Designing a minibinder against a Barstar family protein

The target is a Barstar family protein.

Target sequence: MKRWHEVRNATPWTSGLLPGDLADVPHAAPAARMAESAAVHGWWSARLDLAGAADKAGFLAACGRDLALPDYYGANWDALWDCLTDETLLPPQRRRLIVVDRWRRFAERDPGDWSAGRNLLREAAGHWSGTTAALVVLIRI

Starting binder sequence: PSEEEIERRLREIAESIRELEEALARIKSPQIKQLVLQAFAGEIAPVLDEAARRGIESETFQSVVEAMDEVIQSVARALAQ

Backbone model:
């Protein structure tokens, strides 16, 4: 019996600390809107768009393109790990959000490297646990 | 848009809310639930705002509003613990 205006105005928000983690999120929650919500609260955010990735090289190239990685990023797993776990190599915001989007083609074509990349992102997010910083990775399904 | 088009979009939203509920159930962090909910609510709000503005009272519209209310309250409870 509530009207939409009443429901809309009750939508919750908190500025509390996000724990670092990787989670799957529904397709109907657009990457751009999650990035907007993060930005309003002072977070750094990026959309990792894997539409053009078909293999390891494509995934690593997308990371370099989309995640504001340093110019010397060598596009290999070790380089990606170093960039995501070094406070001096990430943007200065203490709270950071990566939304992984359009990944299904890559996962179907190269499931082994998708699994490796997803695990690297999960471990990188976990690296920041117990610190005053956070890296959150959301996989848009 | 016609009222027929709005009603079609409302049915699509109803299906998407079921997907949202399933995804939220698997998310451990209340703060992540909140982020996802805000993104989803923002995406569907223009359709619901238009339906409300036109005075649409279809069964689908009412069920969508009720489902969103339950999701919002569920996330609010998770944030409060």

All structures and statements about binding here are computed predictions, and none has been checked by experiment.

Trial 1. What happens if binder glutamine 31, which rests against target Leu18 from the second helix, is mutated to phenylalanine?

Prediction: The variant is expected to be a weaker binder than its parent, the starting design. It cannot be placed reliably on the target, so there are no contacts to explain why. The mutation is dropped.

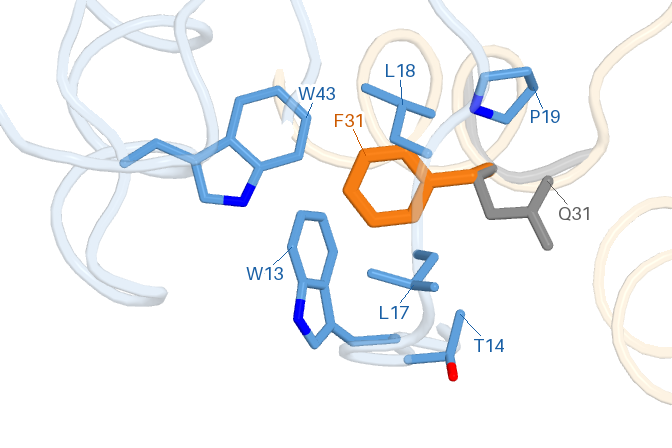
Glutamine 31 to phenylalanine near target Trp13, Leu18 and Trp43, with the old side chain gray, the new one orange and target residues blue. The close-ups each come from a single predicted structure, whose polar contacts are dashed; some don't hold up in repeat predictions, and the text doesn't count them.

Trial 2. Binder Val75, in the third helix, touches target Pro12. What follows from shortening valine 75 to alanine?

Prediction: Binding should be about the same, and the parent stays. Ala75 has no lasting contact, and binder Gln34 and Leu79 also lose interactions with target Pro12, which suggests that these contribute little.

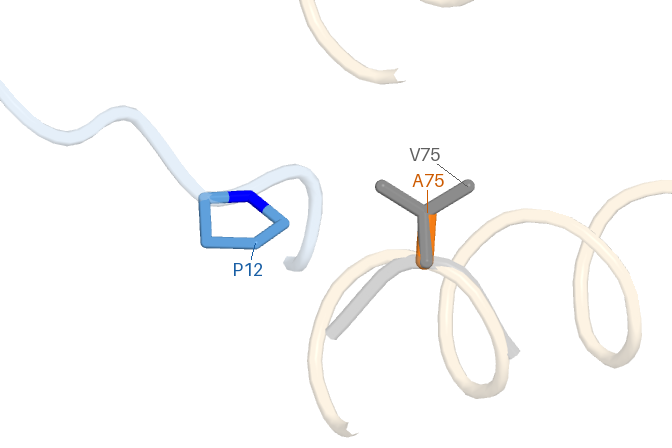
Valine 75 to alanine, shown with target Pro12.

Trial 3. Binder Arg26, in the first helix, only grazes target Ile141, while binder Gln31 meets target Leu18. How does the design respond to arginine 26 to tryptophan together with glutamine 31 to tryptophan?

Prediction: A comparable binder is expected, and neither mutation is kept. Trp26 finds no stable partner. Trp31 lies against target Trp13, Leu18 and Trp43, but binder Leu35 loses its contact with Trp43, so gain and loss may cancel.

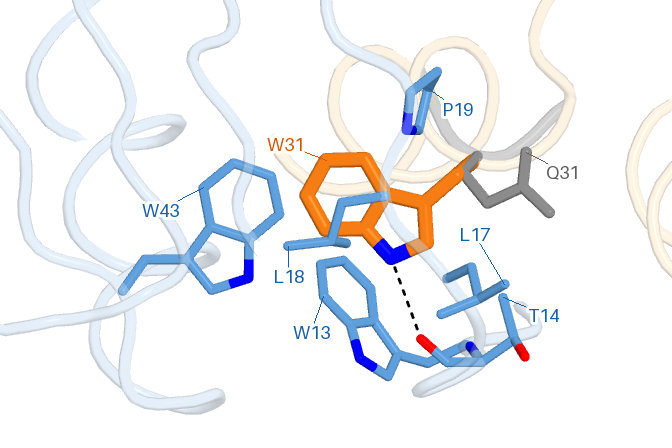
Glutamine 31 to tryptophan among target Trp13, Leu18 and Trp43.

Trial 4. Binder Ser29 sits in the loop between the first two helices, against target Pro19. What does serine 29 to glutamate do?

Prediction: This is expected to be a far weaker binder, and the parent stands. No dependable bound structure emerges. A longer, negative side chain may be crowded here or repelled by nearby target Asp21.

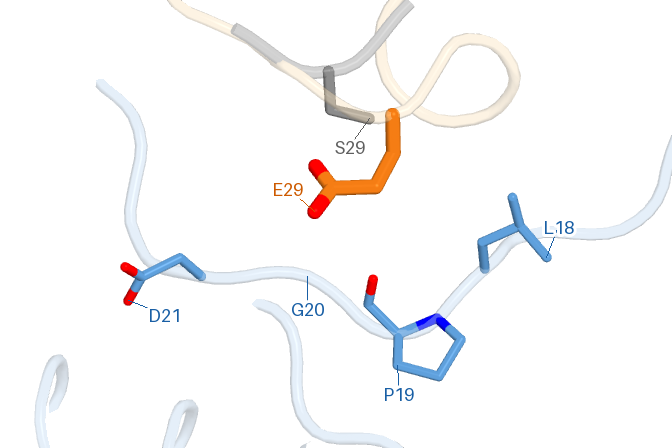
Serine 29 to glutamate beside target Pro19, Gly20 and Asp21.

Trial 5. In the second helix, binder Ala39 nestles against target Ala29, Arg33 and Met34. What is the effect of alanine 39 to tryptophan?

Prediction: Weaker binding is expected, so alanine stays. The modelled complex is uncertain, but the large indole ring plausibly overfills a space that suits a methyl group.

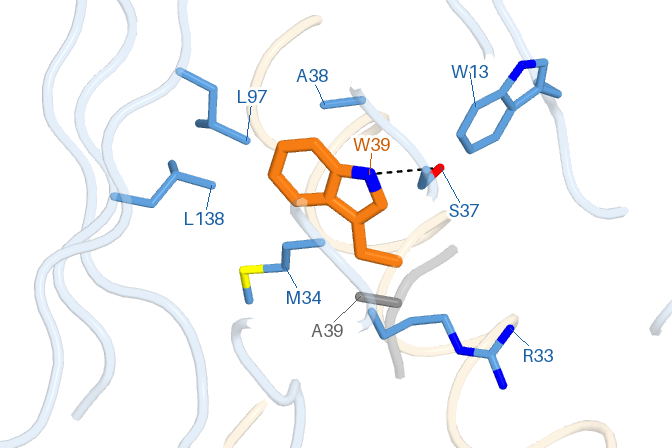
Alanine 39 to tryptophan, with target Arg33, Met34 and Ser37.

Trial 6. Binder Ala23, in the first helix, touches target Pro26, and binder Gln38, in the second, hydrogen bonds to the backbone of target Pro12. What comes of pairing alanine 23 to isoleucine with glutamine 38 to valine?

Prediction: The pair is expected to give a weaker binder and is discarded. Its position on the target is unresolved. Valine's side chain cannot hydrogen bond and isoleucine needs more room than alanine, so either could be responsible.

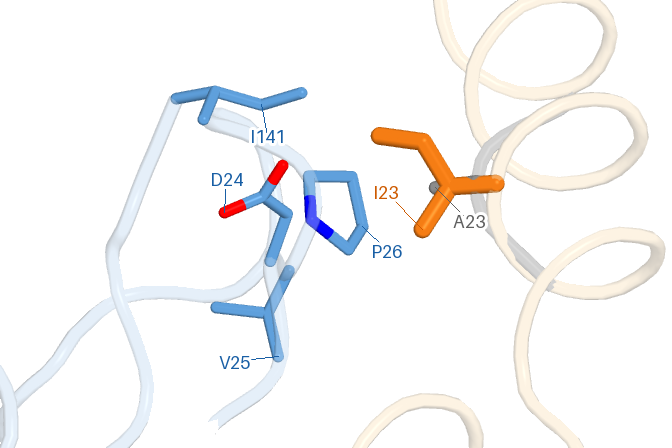
Alanine 23 to isoleucine near target Asp24, Val25 and Pro26.

Trial 7. Binder Ile72, in the third helix, contacts target Val7, Ala10 and Pro12. How does isoleucine 72 to leucine fare?

Prediction: It is expected to be a weaker binder, leaving the parent in place. No trustworthy bound arrangement is found. The two side chains share size and hydrophobicity, so their branching may matter, at the interface or within the binder.

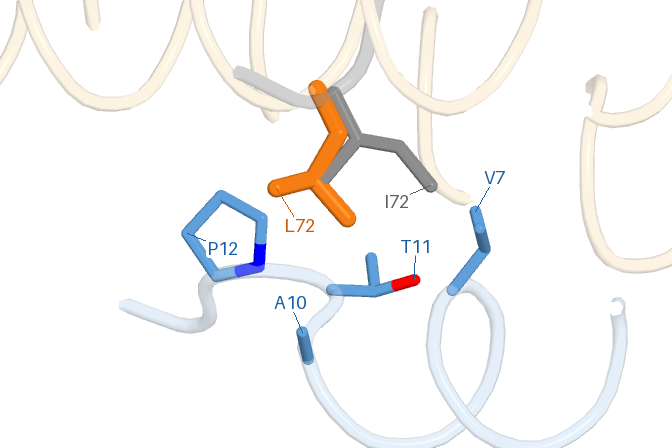
Isoleucine 72 to leucine, shown with target Val7, Ala10 and Pro12.

Trial 8. In the second helix, binder Val36 lies on target Val25 and Pro26, and binder Ala39 on target Ala29, Arg33 and Met34. What if valine 36 to isoleucine accompanies alanine 39 to leucine?

Prediction: Expected binding is essentially unchanged, and the parent is retained. Ile36 meets target Val25 and Leu138, and Leu39 meets target Trp13 and Met34, while binder Phe40 leaves target Ala28. The design seems to trade one set of hydrophobic contacts for another of similar worth.

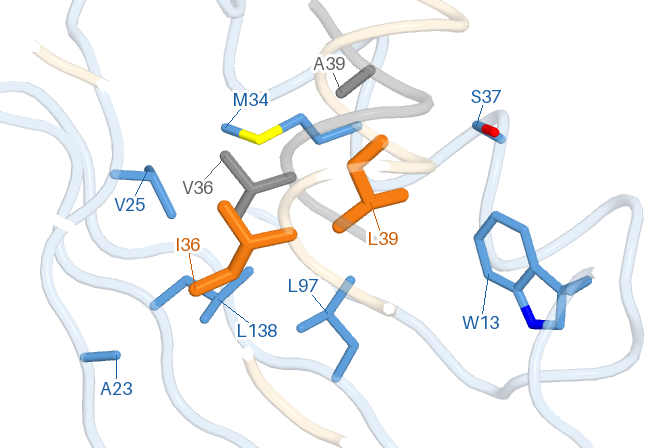
Valine 36 to isoleucine and alanine 39 to leucine amid target Trp13, Val25, Met34 and Leu138.

Trial 9. Binder Leu20, in the first helix, brushes target Pro26. Binder Glu43, in the second, touches target Pro30 and forms a salt bridge with target Arg33. Where do leucine 20 to glutamate and glutamate 43 to arginine lead?

Prediction: A weaker binder is expected, and both are dropped. The binder has no well-defined placement. Arginine could repel target Arg33, or glutamate could sit poorly beside the nonpolar proline ring.

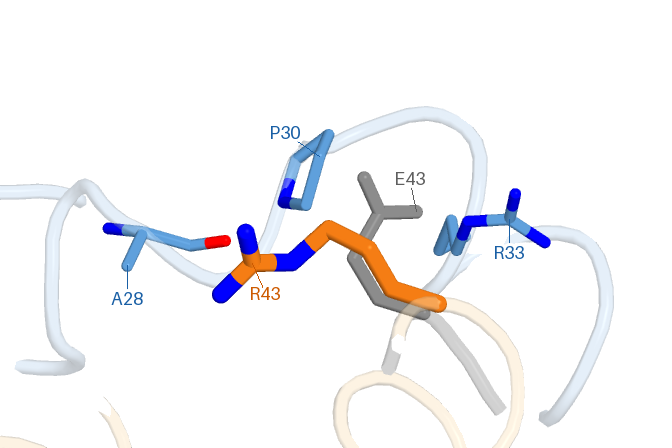
Glutamate 43 to arginine near target Ala28, Pro30 and Arg33.

Trial 10. Binder Leu20 makes only glancing contact with target Pro26, and binder Ile32, early in the second helix, rests on target Val136. What results from leucine 20 to isoleucine plus isoleucine 32 to valine?

Prediction: The variant is expected to be a far stronger binder and becomes the parent. Ile20 settles onto target Pro26, as does binder Glu19. Val32 reaches target Val136 and Leu138, and the backbone of binder Lys28 hydrogen bonds to target Asp21. The reshaped side chains probably let the binder seat more closely, though neither mutation can be credited alone.

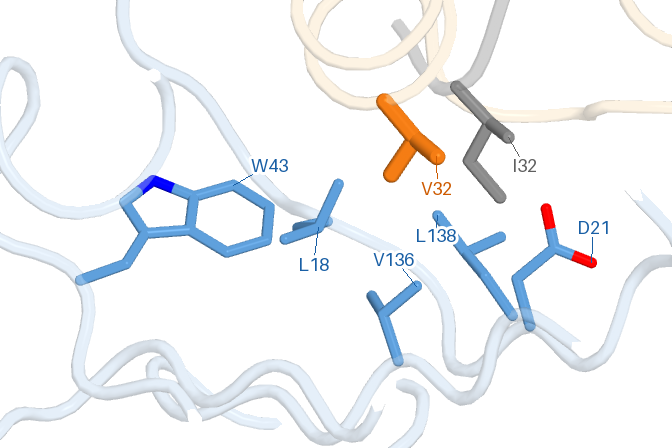
Isoleucine 32 to valine, with target Trp43, Val136 and Leu138.

Trial 11. In this parent, binder Gln31 touches target Trp13 and binder Gln38 hydrogen bonds to target Ser37. What do glutamine 31 to serine and glutamine 38 to leucine do together?

Prediction: Far weaker binding is expected, so both glutamines stay. Ser31 contacts target Leu18, while Leu38 lies against target Thr11 and Trp13. Losing the hydrogen bond to target Ser37 is a plausible cost, although shrinking binder position 31 may also matter.

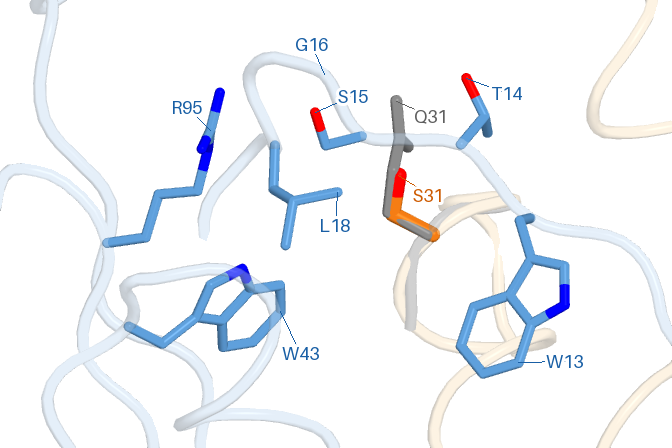
Glutamine 31 to serine near target Trp13, Leu18 and Trp43.

Trial 12. Binder Ala52, late in the second helix, scarcely reaches target His5. What is the effect of alanine 52 to serine?

Prediction: The design is expected to bind much like the parent, which is kept. Ser52 makes no persistent contact, so this position probably lies outside the working interface.

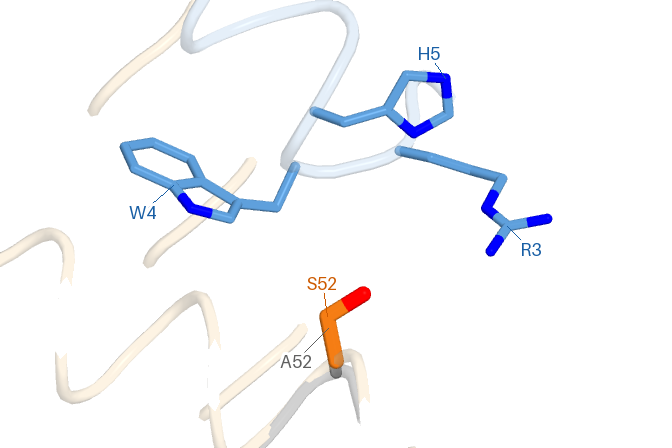
Alanine 52 to serine, shown with target Arg3, Trp4 and His5.

Trial 13. Binder Glu43 still touches target Pro30 and pairs with the charge of target Arg33. What happens on mutating glutamate 43 to asparagine?

Prediction: A stronger binder is expected, and it becomes the parent. Asn43 gives up the salt bridge, stays against target Pro30 and hydrogen bonds to the backbone of target Ala28. Binder Ala39 also regains contact with target Ala29. Exposed salt bridges often add little because water competes for the charges, and the shorter, neutral amide may simply fit this loop more closely.

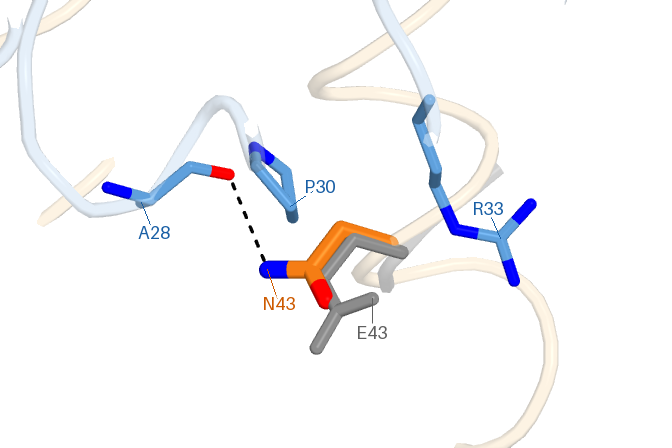
Glutamate 43 to asparagine beside target Ala28, Pro30 and Arg33.

Trial 14. Binder Gln31 now lies against target Leu18, while binder Ala41, in the same helix, has no regular target partner. How do glutamine 31 to glutamate and alanine 41 to valine play out?

Prediction: Together they are expected to make a weaker binder and are not kept. Glu31 touches target Ser15, hydrogen bonds to the backbone of target Gly16 and forms a salt bridge with target Arg95. Val41 meets target Trp4. These added contacts do not explain the decline.

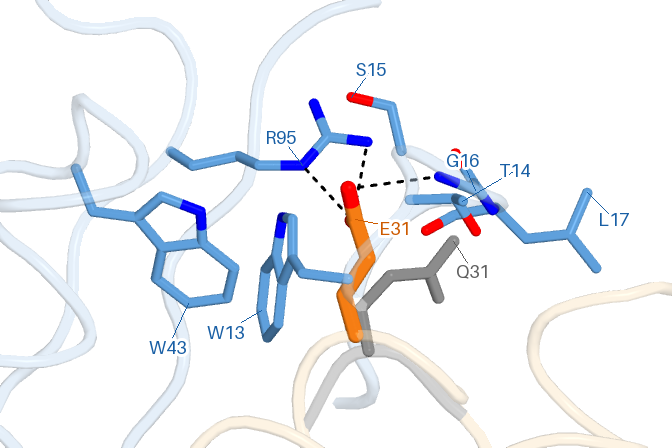
Glutamine 31 to glutamate, with target Ser15, Gly16 and Arg95.

Trial 15. Binder Ile20 sits on target Pro26, and binder Ala41 remains without a steady contact. What if isoleucine 20 to leucine is combined with alanine 41 to valine?

Prediction: This variant is expected to be a weaker binder, so the parent holds. Leu20 still touches target Pro26 and Val41 reaches target Trp4, but binder Glu19 and Ala23 leave Pro26, and binder Lys28 leaves target Asp21. The first helix may be seated less well. Val41 also appeared in the previous trial, however, so leucine cannot take the blame alone.

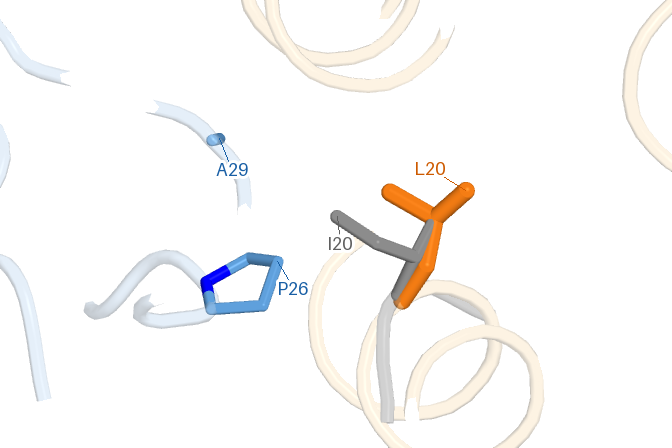
Isoleucine 20 to leucine near target Pro26 and Ala29.

Trial 16. With binder Ile20 on target Pro26 and binder Ser29 on target Pro19, what follows from isoleucine 20 to valine and serine 29 to tryptophan?

Prediction: The expected result is a far weaker binder, and neither mutation is carried forward. Val20 keeps target Pro26, and Trp29 covers target Pro19 and Asp21, but the backbone of binder Lys28 loses its hydrogen bond to Asp21. Crowding at the loop would fit both this result and the earlier glutamate at position 29, though valine may contribute.

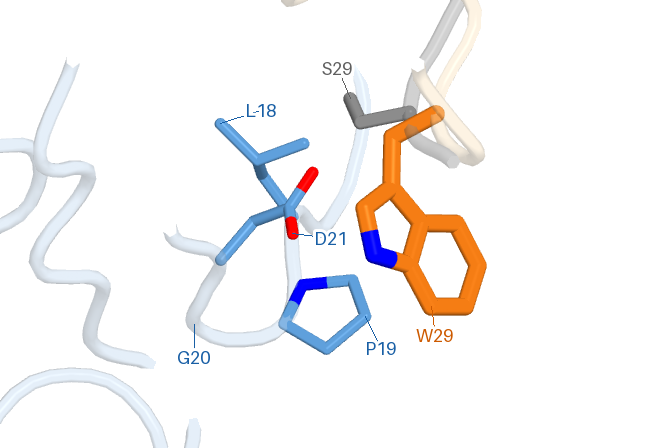
Serine 29 to tryptophan beside target Pro19, Gly20 and Asp21.

Trial 17. In the second helix, binder Leu35 contacts target Met34, Ala38, Trp43 and Leu97, and binder Gln38 hydrogen bonds to target Ser37. What comes of leucine 35 to isoleucine with glutamine 38 to aspartate?

Prediction: The design is expected to be a stronger binder, and both mutations are kept. Ile35 lies against target Met34, Ser37, Ala38 and Trp43. Asp38 hydrogen bonds to target Ser37 and His41, and binder Val32 gains contact with target Trp43. The short carboxylate and the altered branching may both suit this target helix, but their shares cannot be separated.

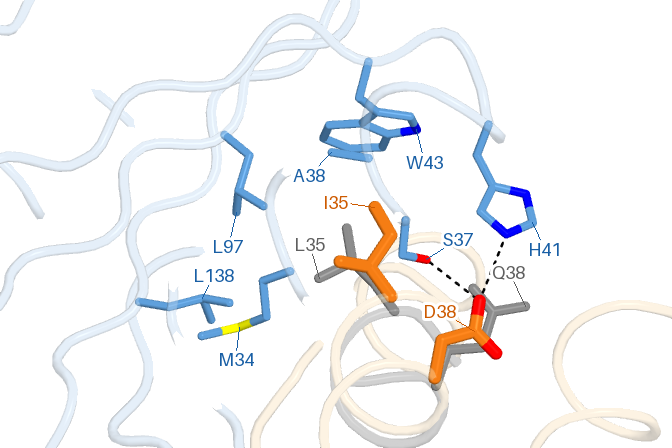
Leucine 35 to isoleucine and glutamine 38 to aspartate, with target Met34, Ser37, His41 and Trp43.

That design is the best overall and is expected to be a far stronger binder than the start. It carries leucine 20 to isoleucine, isoleucine 32 to valine, leucine 35 to isoleucine, glutamine 38 to aspartate and glutamate 43 to asparagine.

Final binder sequence: PSEEEIERRLREIAESIREIEEALARIKSPQVKQIVLDAFAGNIAPVLDEAARRGIESETFQSVVEAMDEVIQSVARALAQ

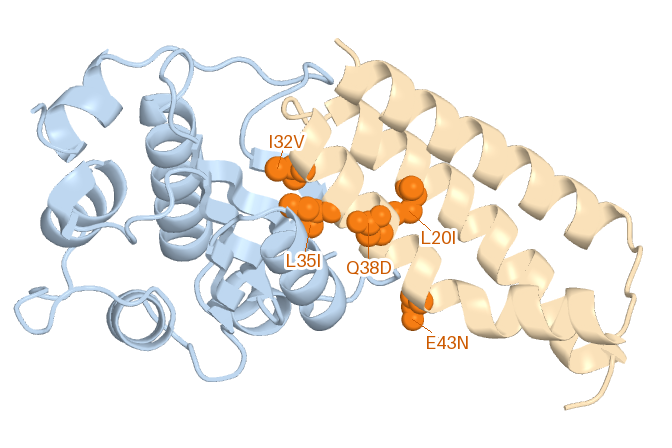
The whole final complex, with the target pale blue, the binder pale orange and side chains that differ from the start as orange spheres.

The predictions favor an interface built from the binder's first two helices and the loop joining them, with the third helix no longer taking part. Its core is hydrophobic and made of modestly sized side chains. Binder Ile20 and Ala23 lie on target Pro26, binder Val32 on target Trp43, Val136 and Leu138, and binder Val36 on target Val25. Binder Ile35 and Ala39 fit against the target helix around Met34.

Beside this core, the predictions favor short hydrogen-bonding side chains: aspartate at binder position 38 for target Ser37 and His41, and asparagine at binder position 43 for the backbone of target Ala28. Of the retained mutations, only the asparagine was tried alone.

On the binder, they argue against glutamate or a bulky ring in place of Ser29, phenylalanine at 31, tryptophan at 39 and leucine at 72. Paired mutations also cast doubt on hydrophobic residues at 38, valine at 41 and arginine at 43. Extra contacts alone do not raise predicted binding, and the modelled target appears to prefer a close fit to added bulk.